# A minibinder against a Rossmann fold protein from Caldivirga

The target was a Rossmann fold nucleotide-binding protein-like protein from Caldivirga, possibly a single domain of it, with the sequence: MQVAIAAHSGEYRDEHVKAVKDVIDGLTQCKPTILLGGYWGLMRVVADEAISRGLRVVLILPIENENIEAPKDAVIVRTGMEFRERSVVLVRSSDSLIAIGGAVGTIMEALLAYAMGKPTIVLKGTGFPTDRLELAFPDYVDDRRTSRILYVTNPREAGKLACISSGIQVKEQG

The starting binder had the sequence: QFRREYYKALAYIFKNFLKNTNNPEGRELLIEILEEFIEEMEEEDDEDYKEFARELREEIRKYQ

Folding the sequences together gives this model.
Amino acid sequence: MQVAIAAHSGEYRDEHVKAVKDVIDGLTQCKPTILLGGYWGLMRVVADEAISRGLRVVLILPIENENIEAPKDAVIVRTGMEFRERSVVLVRSSDSLIAIGGAVGTIMEALLAYAMGKPTIVLKGTGFPTDRLELAFPDYVDDRRTSRILYVTNPREAGKLACISSGIQVKEQG
Amino acid sequence: QFRREYYKALAYIFKNFLKNTNNPEGRELLIEILEEFIEEMEEEDDEDYKEFARELREEIRKYQ
């Protein structure tokens, strides 16, 4: 079971660190492998917390940052892809995705998960641009309805939902 | 070469979202994402990317 976490690559606040800890608490119920796009910004907080809880972390790195120093316990995947293309590998490799807050890159990864029929959980009330997603797409991004985006305020519930959703696969329509 | 195929595929996905969305908030958000793709492609020293960016700008104007 593999859960992708889409998280802000830039600056964050203490309330975001607490949200990460609570998301990881929820995920300990199924002990998934955590997939991340890098080891900086809020993604670093996710990786460090997940490792401290004994979860496996896989970093799906873009060519721009493939030589970062990362924890010895993390698995490093050097994709050779630029950061936008790398997000396709990140999302495709997941059973579900949690967006815990971020900007255009995080929004793109959530919408890619939707497009691929992956369960997509979005934490709201974060103060990040991802908070716009619920107003923009309350349930579905388009009329194709390839999946449903679930919006939650409670970070621990986001982790729990990802565990439940990763065991339920949505069949693709031809 | 491989990179160009991925960028076009990503833009196509979001363009199709834009085509099939009637929510004004969703349309605005999708246009912002596509504009970031356009800007990134325009910064490349690659005529194929620049041409694709021009086509994409023309397409999104239909929804503005």

## The site

The site had a hydrophobic centre, formed by the target's helical residues V88, V104, I107, M108, L111, L112 and A115. On one side lay M81 and the charged E82, R84 and E85. On the other lay R132 and the nonpolar stretch from L133 to F137, with V141, D142 and D143 in the loop beyond. The binder laid two helices across this surface. It was 64 residues long, so higher residue numbers belong to the target.

All structures and outcomes described here were computed predictions rather than measurements. Each design carried mutations made in the incumbent, the best binder up to that point, and was compared with it.

## The centre and the R132 flank

According to the model, I13L/E32Y probably left affinity unchanged. In helix 1, L13 settled against the target's A115, which isoleucine had only grazed, while F17 drew away from L111 and A115. In helix 2, Y32 traded a salt bridge with R132 for contact with V104. Gains and losses may have cancelled, and the starting binder remained the incumbent.

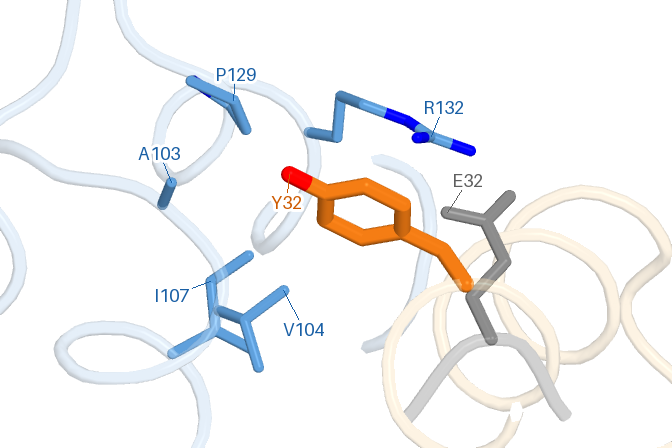
E32Y near the target's V104, I107 and R132, with the old side chain in gray, the new one in orange and target residues in blue. Only one of the repeated predictions is pictured each time, with dashes for its possible hydrogen bonds; only those that persist from model to model count as bonds in the text.

For F14H/E25K, the predicted outlook for binding was negative. F14, in helix 1, had covered the target's M108, L111 and L112, whereas the smaller, more polar histidine reached only M108. In helix 2, K25 all but lost the glutamate's contact with L135 and A136. Either loss of nonpolar contact could have been responsible.

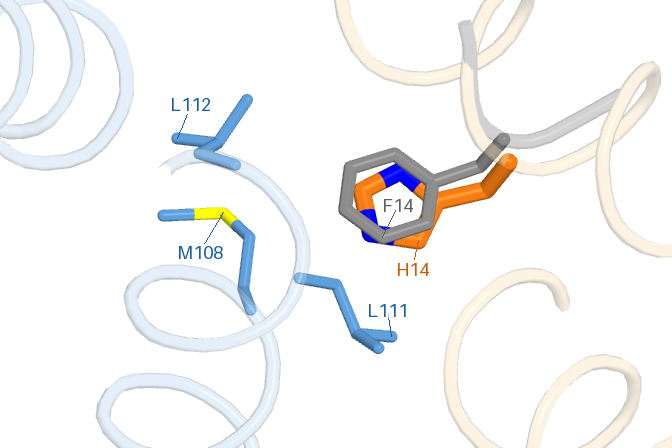
F14H beside the target's M108, L111 and L112.

As a result of E25A/E32A, predicted affinity fell. A25 still met L135 and A136, but A32 made no lasting contact, and the binder's E28 took over the salt bridge with R132. L10 also slipped off L112. Shortening both side chains may have left too little contact along this flank, though neither mutation was tested alone.

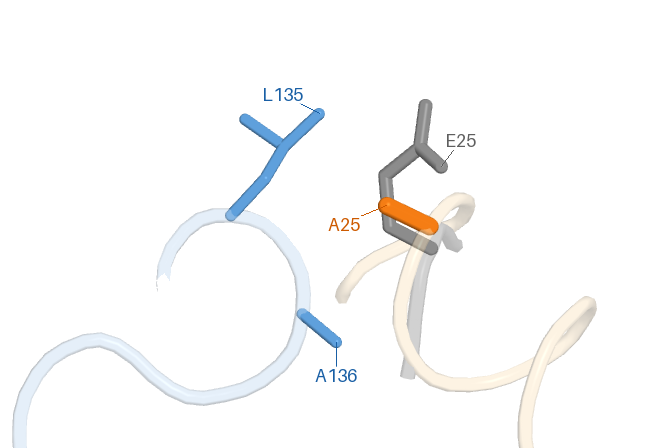
E25A beside the target's L135 and A136.

## The charged patch around R84

The Y6V/Y7R mutant was predicted to preserve binding. Near the start of helix 1, V6 kept the tyrosine's contact with E85 but gave up M81. R7 stayed against R84 and added salt bridges to E82 and E85. The charges were complementary, but pairs exposed to water often yield little, and the incumbent stood.

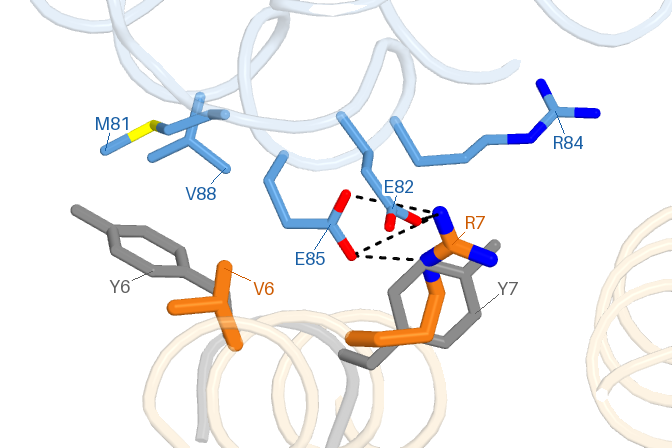
Y6V and Y7R among the target's M81, E82, R84 and E85.

On a first computed reading, Y7L/E40D seemed neutral for binding. L7 only brushed R84, against which the tyrosine had rested, while L10 gained contact with E85. In helix 2, the shorter D40 retained the salt bridge with R84. Neither the ring nor the longer acid appeared essential.

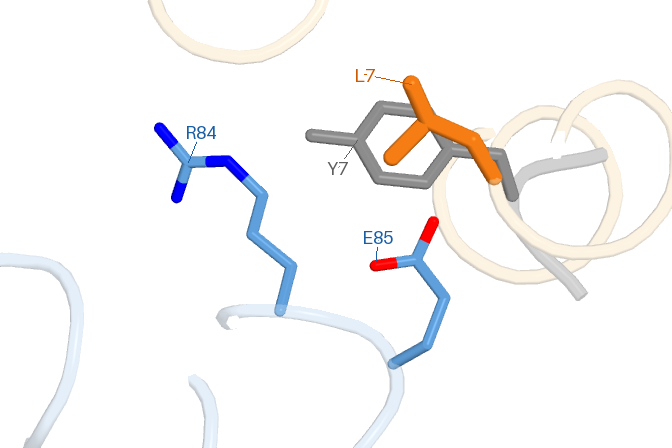
Y7L near the target's R84 and E85.

The model suggested that E36N/E44L did not alter affinity. In helix 2, N36 replaced a salt bridge to R84 with a hydrogen bond and stayed against V104. L44, in the following loop, removed a negative charge from the vicinity of E82 but found no partner. Neither charge seemed decisive, and the incumbent was retained.

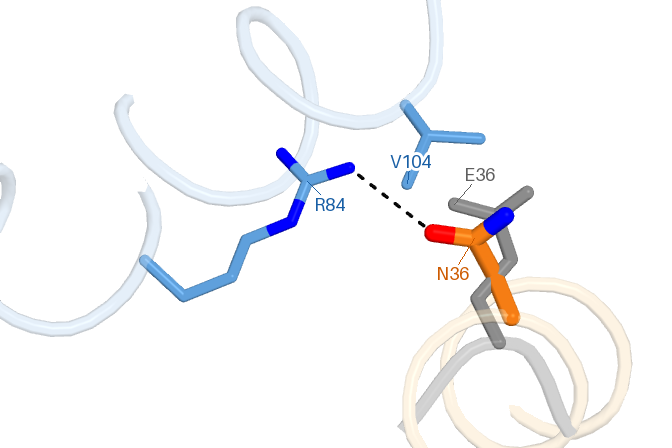
E36N with the target's R84 and V104.

## The A136 corner and the binder's amino terminus

With E25V/G26A, the predicted outlook for binding was positive. Early in helix 2, V25 met L135 and A136 as the glutamate had, but without bringing a charge to that nonpolar surface. The methyl group of A26 rested on A136 and F137, which glycine had scarcely reached, and E28 paired with R132. Filling this small gap, together with alanine's preference for helices, plausibly helped, although the credit could not be divided. This design became the incumbent.

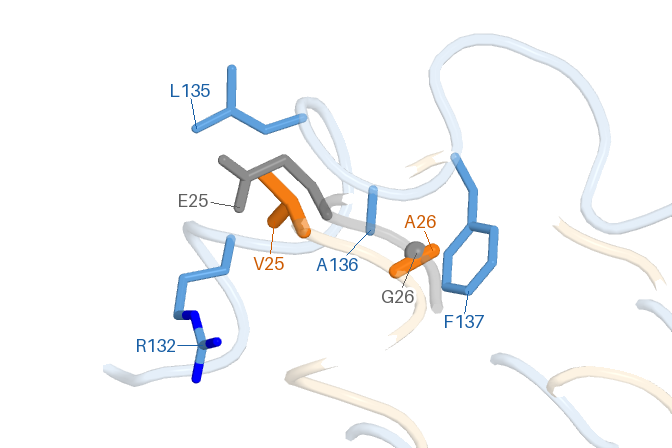
E25V and G26A against the target's R132, L135, A136 and F137.

Following Y6F/A26T, much of the predicted affinity was lost. The model could not place the binder reliably, so the new contacts were unknown. Y6 had lain against M81 and E85, but valine had been tolerated there. Suspicion therefore fell more on T26, whose branched, polar side chain may not have fitted against A136 and F137.

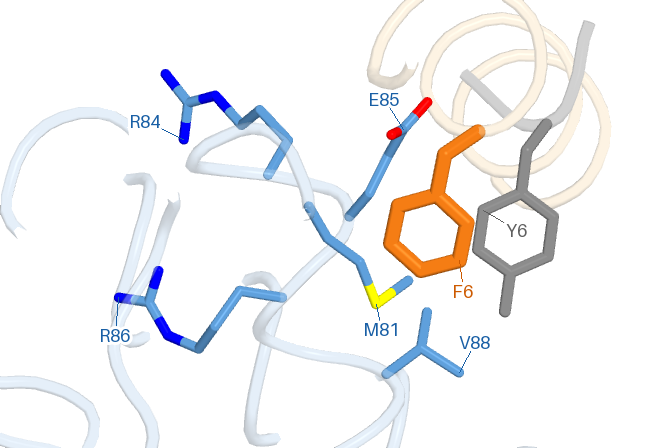
Y6F near the target's M81, R84 and E85, with the variant laid onto the earlier design's pose.

In the R3E/Y7N mutant, computed binding was about the same. Position 3, in the opening loop, made only glancing contact with either charge. N7 gave up the tyrosine's close contact with R84 and E85, and E36 lost its salt bridge to R84. That these losses cost so little suggested a forgiving edge. Neither mutation was kept.

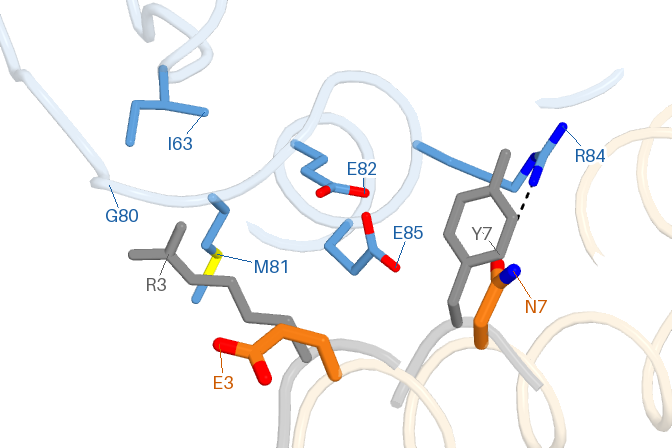
R3E and Y7N near the target's M81, E82, R84 and E85.

At first pass, Y7W/L10E seemed to hurt predicted binding. W7 stayed on R84 but left E85. L10, in helix 1, had touched R84, E85, V88 and L112, whereas glutamate kept only R84 and V88. Given the tolerance of position 7, the likelier cause was a charge placed at the edge of the hydrophobic centre, near the acidic E85.

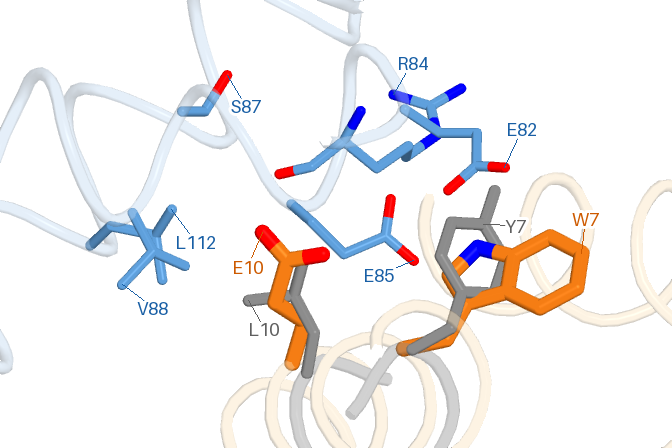
Y7W and L10E with the target's R84, E85, V88 and L112.

According to the model, R4N/F17Y probably made no difference to affinity. Both residues at loop position 4 merely skimmed the target, though R3 regained a salt bridge with E82. Later in helix 1, Y17 kept the phenylalanine's contacts with Y114, V141 and D142 but lost A115. The added hydroxyl brought no evident benefit, and the incumbent stood.

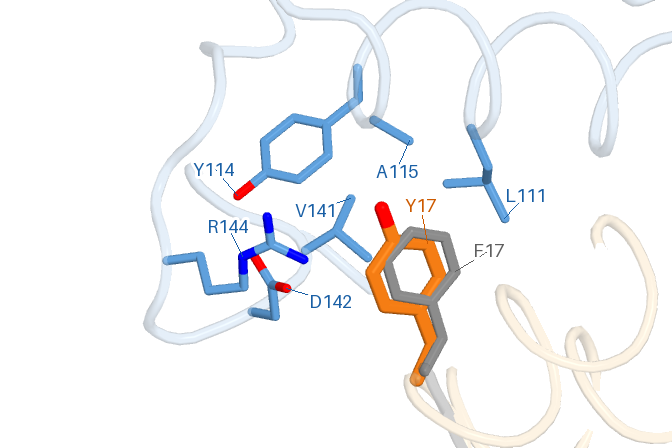
F17Y among the target's Y114, A115, V141 and D142.

For R3N/E40Y, the computed outlook was neutral. N3 lay closer against E85 than the arginine had. Y40 abandoned the salt bridge with R84 and leaned on E82 instead, which suggested that this ion pair was replaceable. Neither mutation was carried forward.

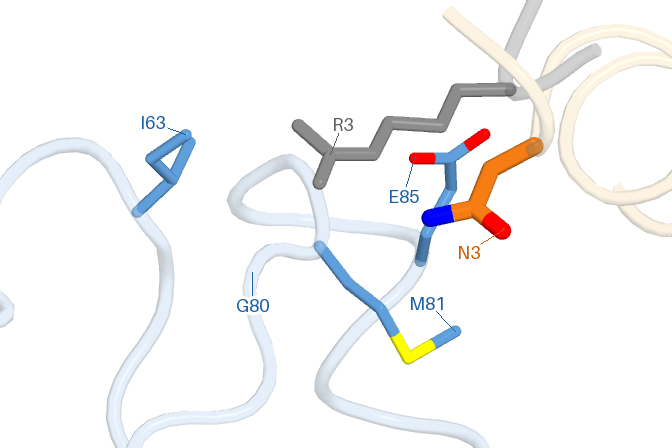
R3N near the target's G80, M81 and E85.

With F14K/V25L, predicted affinity dropped steeply, and the model found no dependable binding arrangement. Lysine put a charge where F14 had covered M108, L111 and L112, a probable cause in view of the histidine design. The larger leucine might also have fitted less well than valine against L135 and A136.

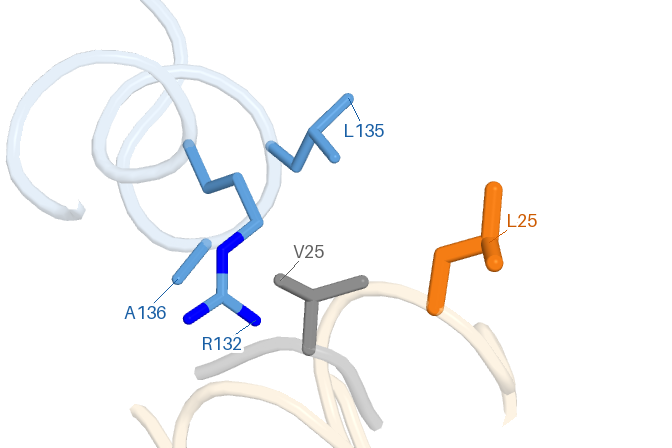
V25L near the target's R132, L135 and A136.

## The D143 loop and the helix faces

The N20Q/F37I mutant showed enhanced binding in the model. At the end of helix 1, N20 had made no lasting contact, but glutamine, longer by a methylene, hydrogen-bonded to the backbone of D143. In helix 2, I37 gave up the phenylalanine's contacts with R84 and M108. Elsewhere, V25 reached R132, E32 moved from R132 to V104, and F14 left L112. The new hydrogen bond was a plausible source of the gain, as was a reseating of helix 2. This design became the incumbent.

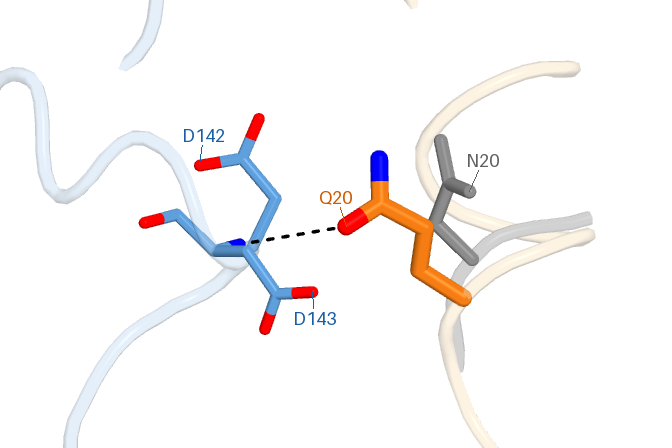
N20Q beside the target's D142 and D143.

On a first computed reading, N23I/A26W seemed to damage binding severely, leaving the binder's position uncertain. N23, in the loop between the helices, had hydrogen-bonded to the backbone of L135, which an isoleucine side chain cannot do. Tryptophan was probably also too large for the space alanine occupied against A136 and F137, consistent with the threonine design.

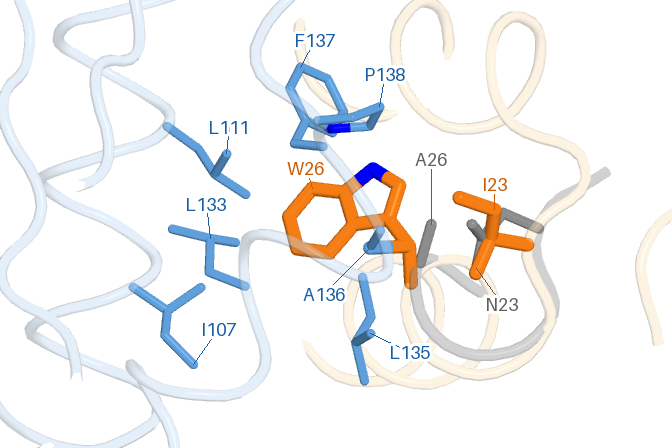
N23I and A26W near the target's L135, A136 and F137.

The model indicated that R4F/Q20R probably lowered affinity. F4 lost the contact that arginine now made with E85. R20 lay against D142 and formed a salt bridge with D143, but gave up the backbone hydrogen bond, while Y6 left M81 and Y7 left E85. An exposed ion pair may have been a poor substitute, or the loosened amino terminus may have been the cost.

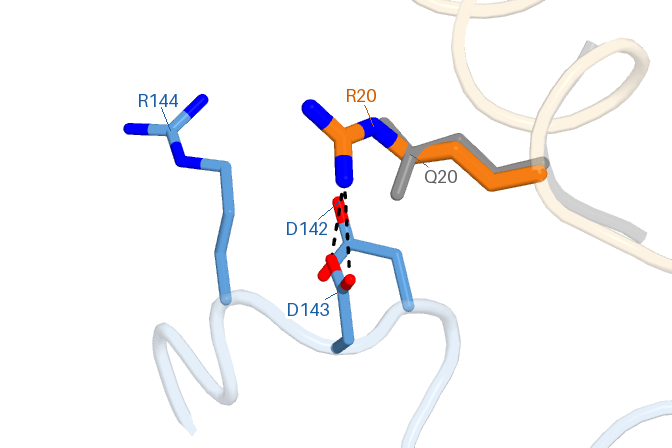
Q20R beside the target's D142 and D143.

For L29R/E36D, the predicted outlook was strongly negative, and no reliable complex emerged. L29, in helix 2, had rested on L133 and R132, so arginine would have brought like charges together on a largely nonpolar surface. This seemed a likelier cause than shortening E36, which had paired with R84 but had tolerated asparagine.

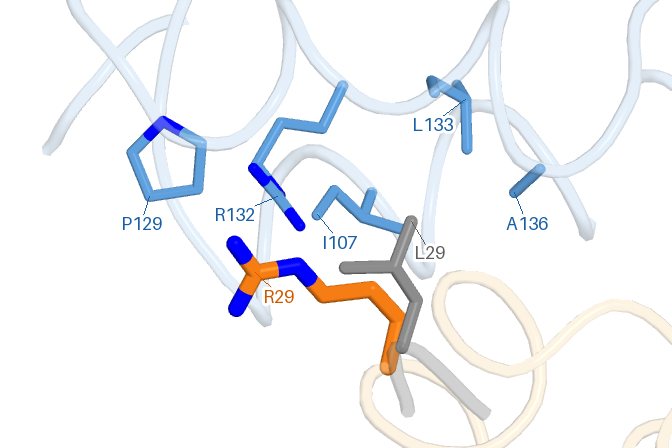
L29R near the target's I107, R132 and L133.

As a result of F14V/I33V, predicted affinity fell sharply. V14 no longer reached M108 or L111. In helix 2, V33 kept V104 but lost I107 and M108. Both residues remained hydrophobic, so the probable fault was lost volume over the centre of the site, which new contacts from F17 and L29 did not make good.

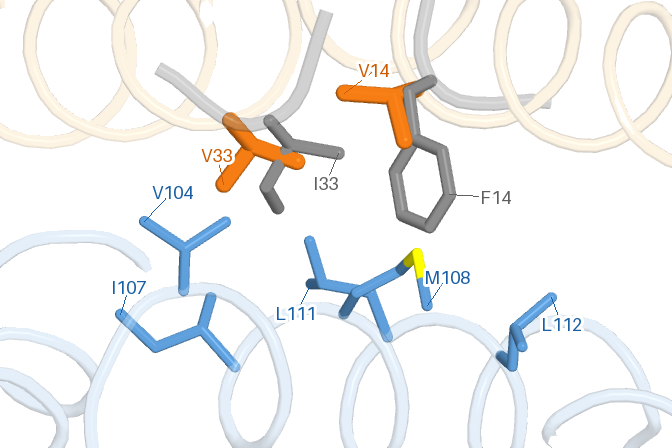
F14V and I33V opposite the target's V104, I107, M108 and L111.

In the L10I/E36P mutant, modelled binding was enhanced. I10 kept V88 and exchanged L112 for E85. P36 rested against R84, giving up the salt bridge and the contact with V104. Meanwhile F2 met M81, Y6 made a backbone hydrogen bond to E85, and Y7 hydrogen-bonded to R84. Proline usually disturbs a helix, and the local contacts did not readily explain the gain, though closer seating of the amino terminus may have contributed. Both mutations were kept.

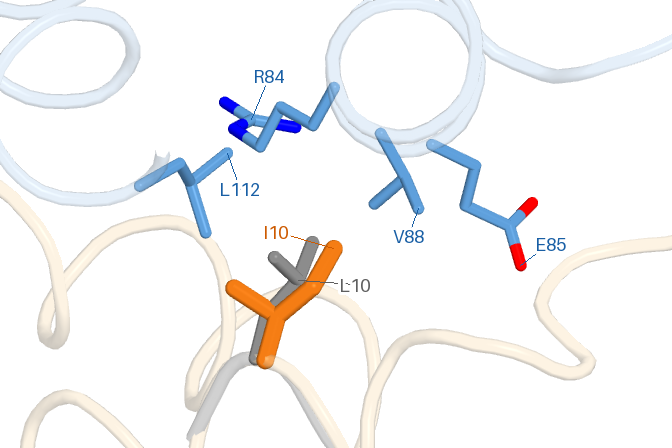
L10I among the target's R84, E85, V88 and L112.

## The interface as a whole

The best design combined L10I/N20Q/E25V/G26A/E36P/F37I. It had a confidently modelled interface and was predicted to bind far better than the starting binder. Its sequence was: QFRREYYKAIAYIFKNFLKQTNNPVARELLIEILEPIIEEMEEEDDEDYKEFARELREEIRKYQ

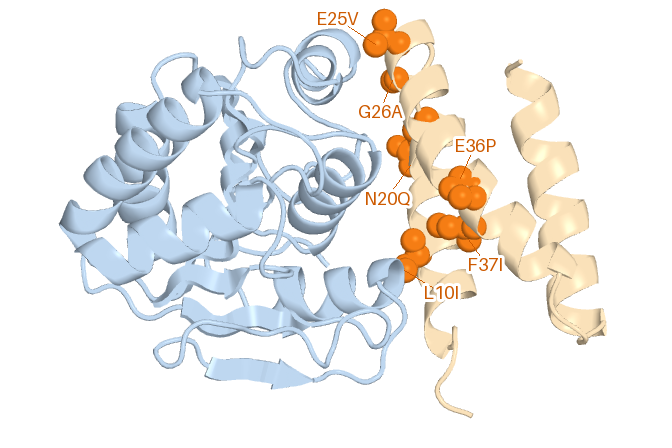
The final complex, with the target in pale blue, the binder in pale orange and the side chains that differ from the start as orange spheres.

Because mutations came in pairs, the preferences of single positions remained inferences. The predictions favored a hydrophobic core on the binder, with F14 over the target's M108, L111 and L112, I33 against M108, and a branched aliphatic residue at position 10 against V88. An aromatic ring at position 17 covered Y114 and V141, while L29 and L30 covered L133 and F137. Beside A136, valine at position 25 and alanine at position 26 were favored. At the rim, the preferred residues were neutral amides that reached the target's backbone, Q20 to D143 and N23 to L135 and A136.

The charged patch around R84 was more permissive. Positions 3, 7, 40 and 44 accepted varied side chains, the best design held proline and isoleucine at positions 36 and 37, and added salt bridges brought no evident predicted gain. The predictions argued against charge at positions 10, 14 and 29, smaller side chains at positions 14 and 33, and residues larger than alanine at position 26.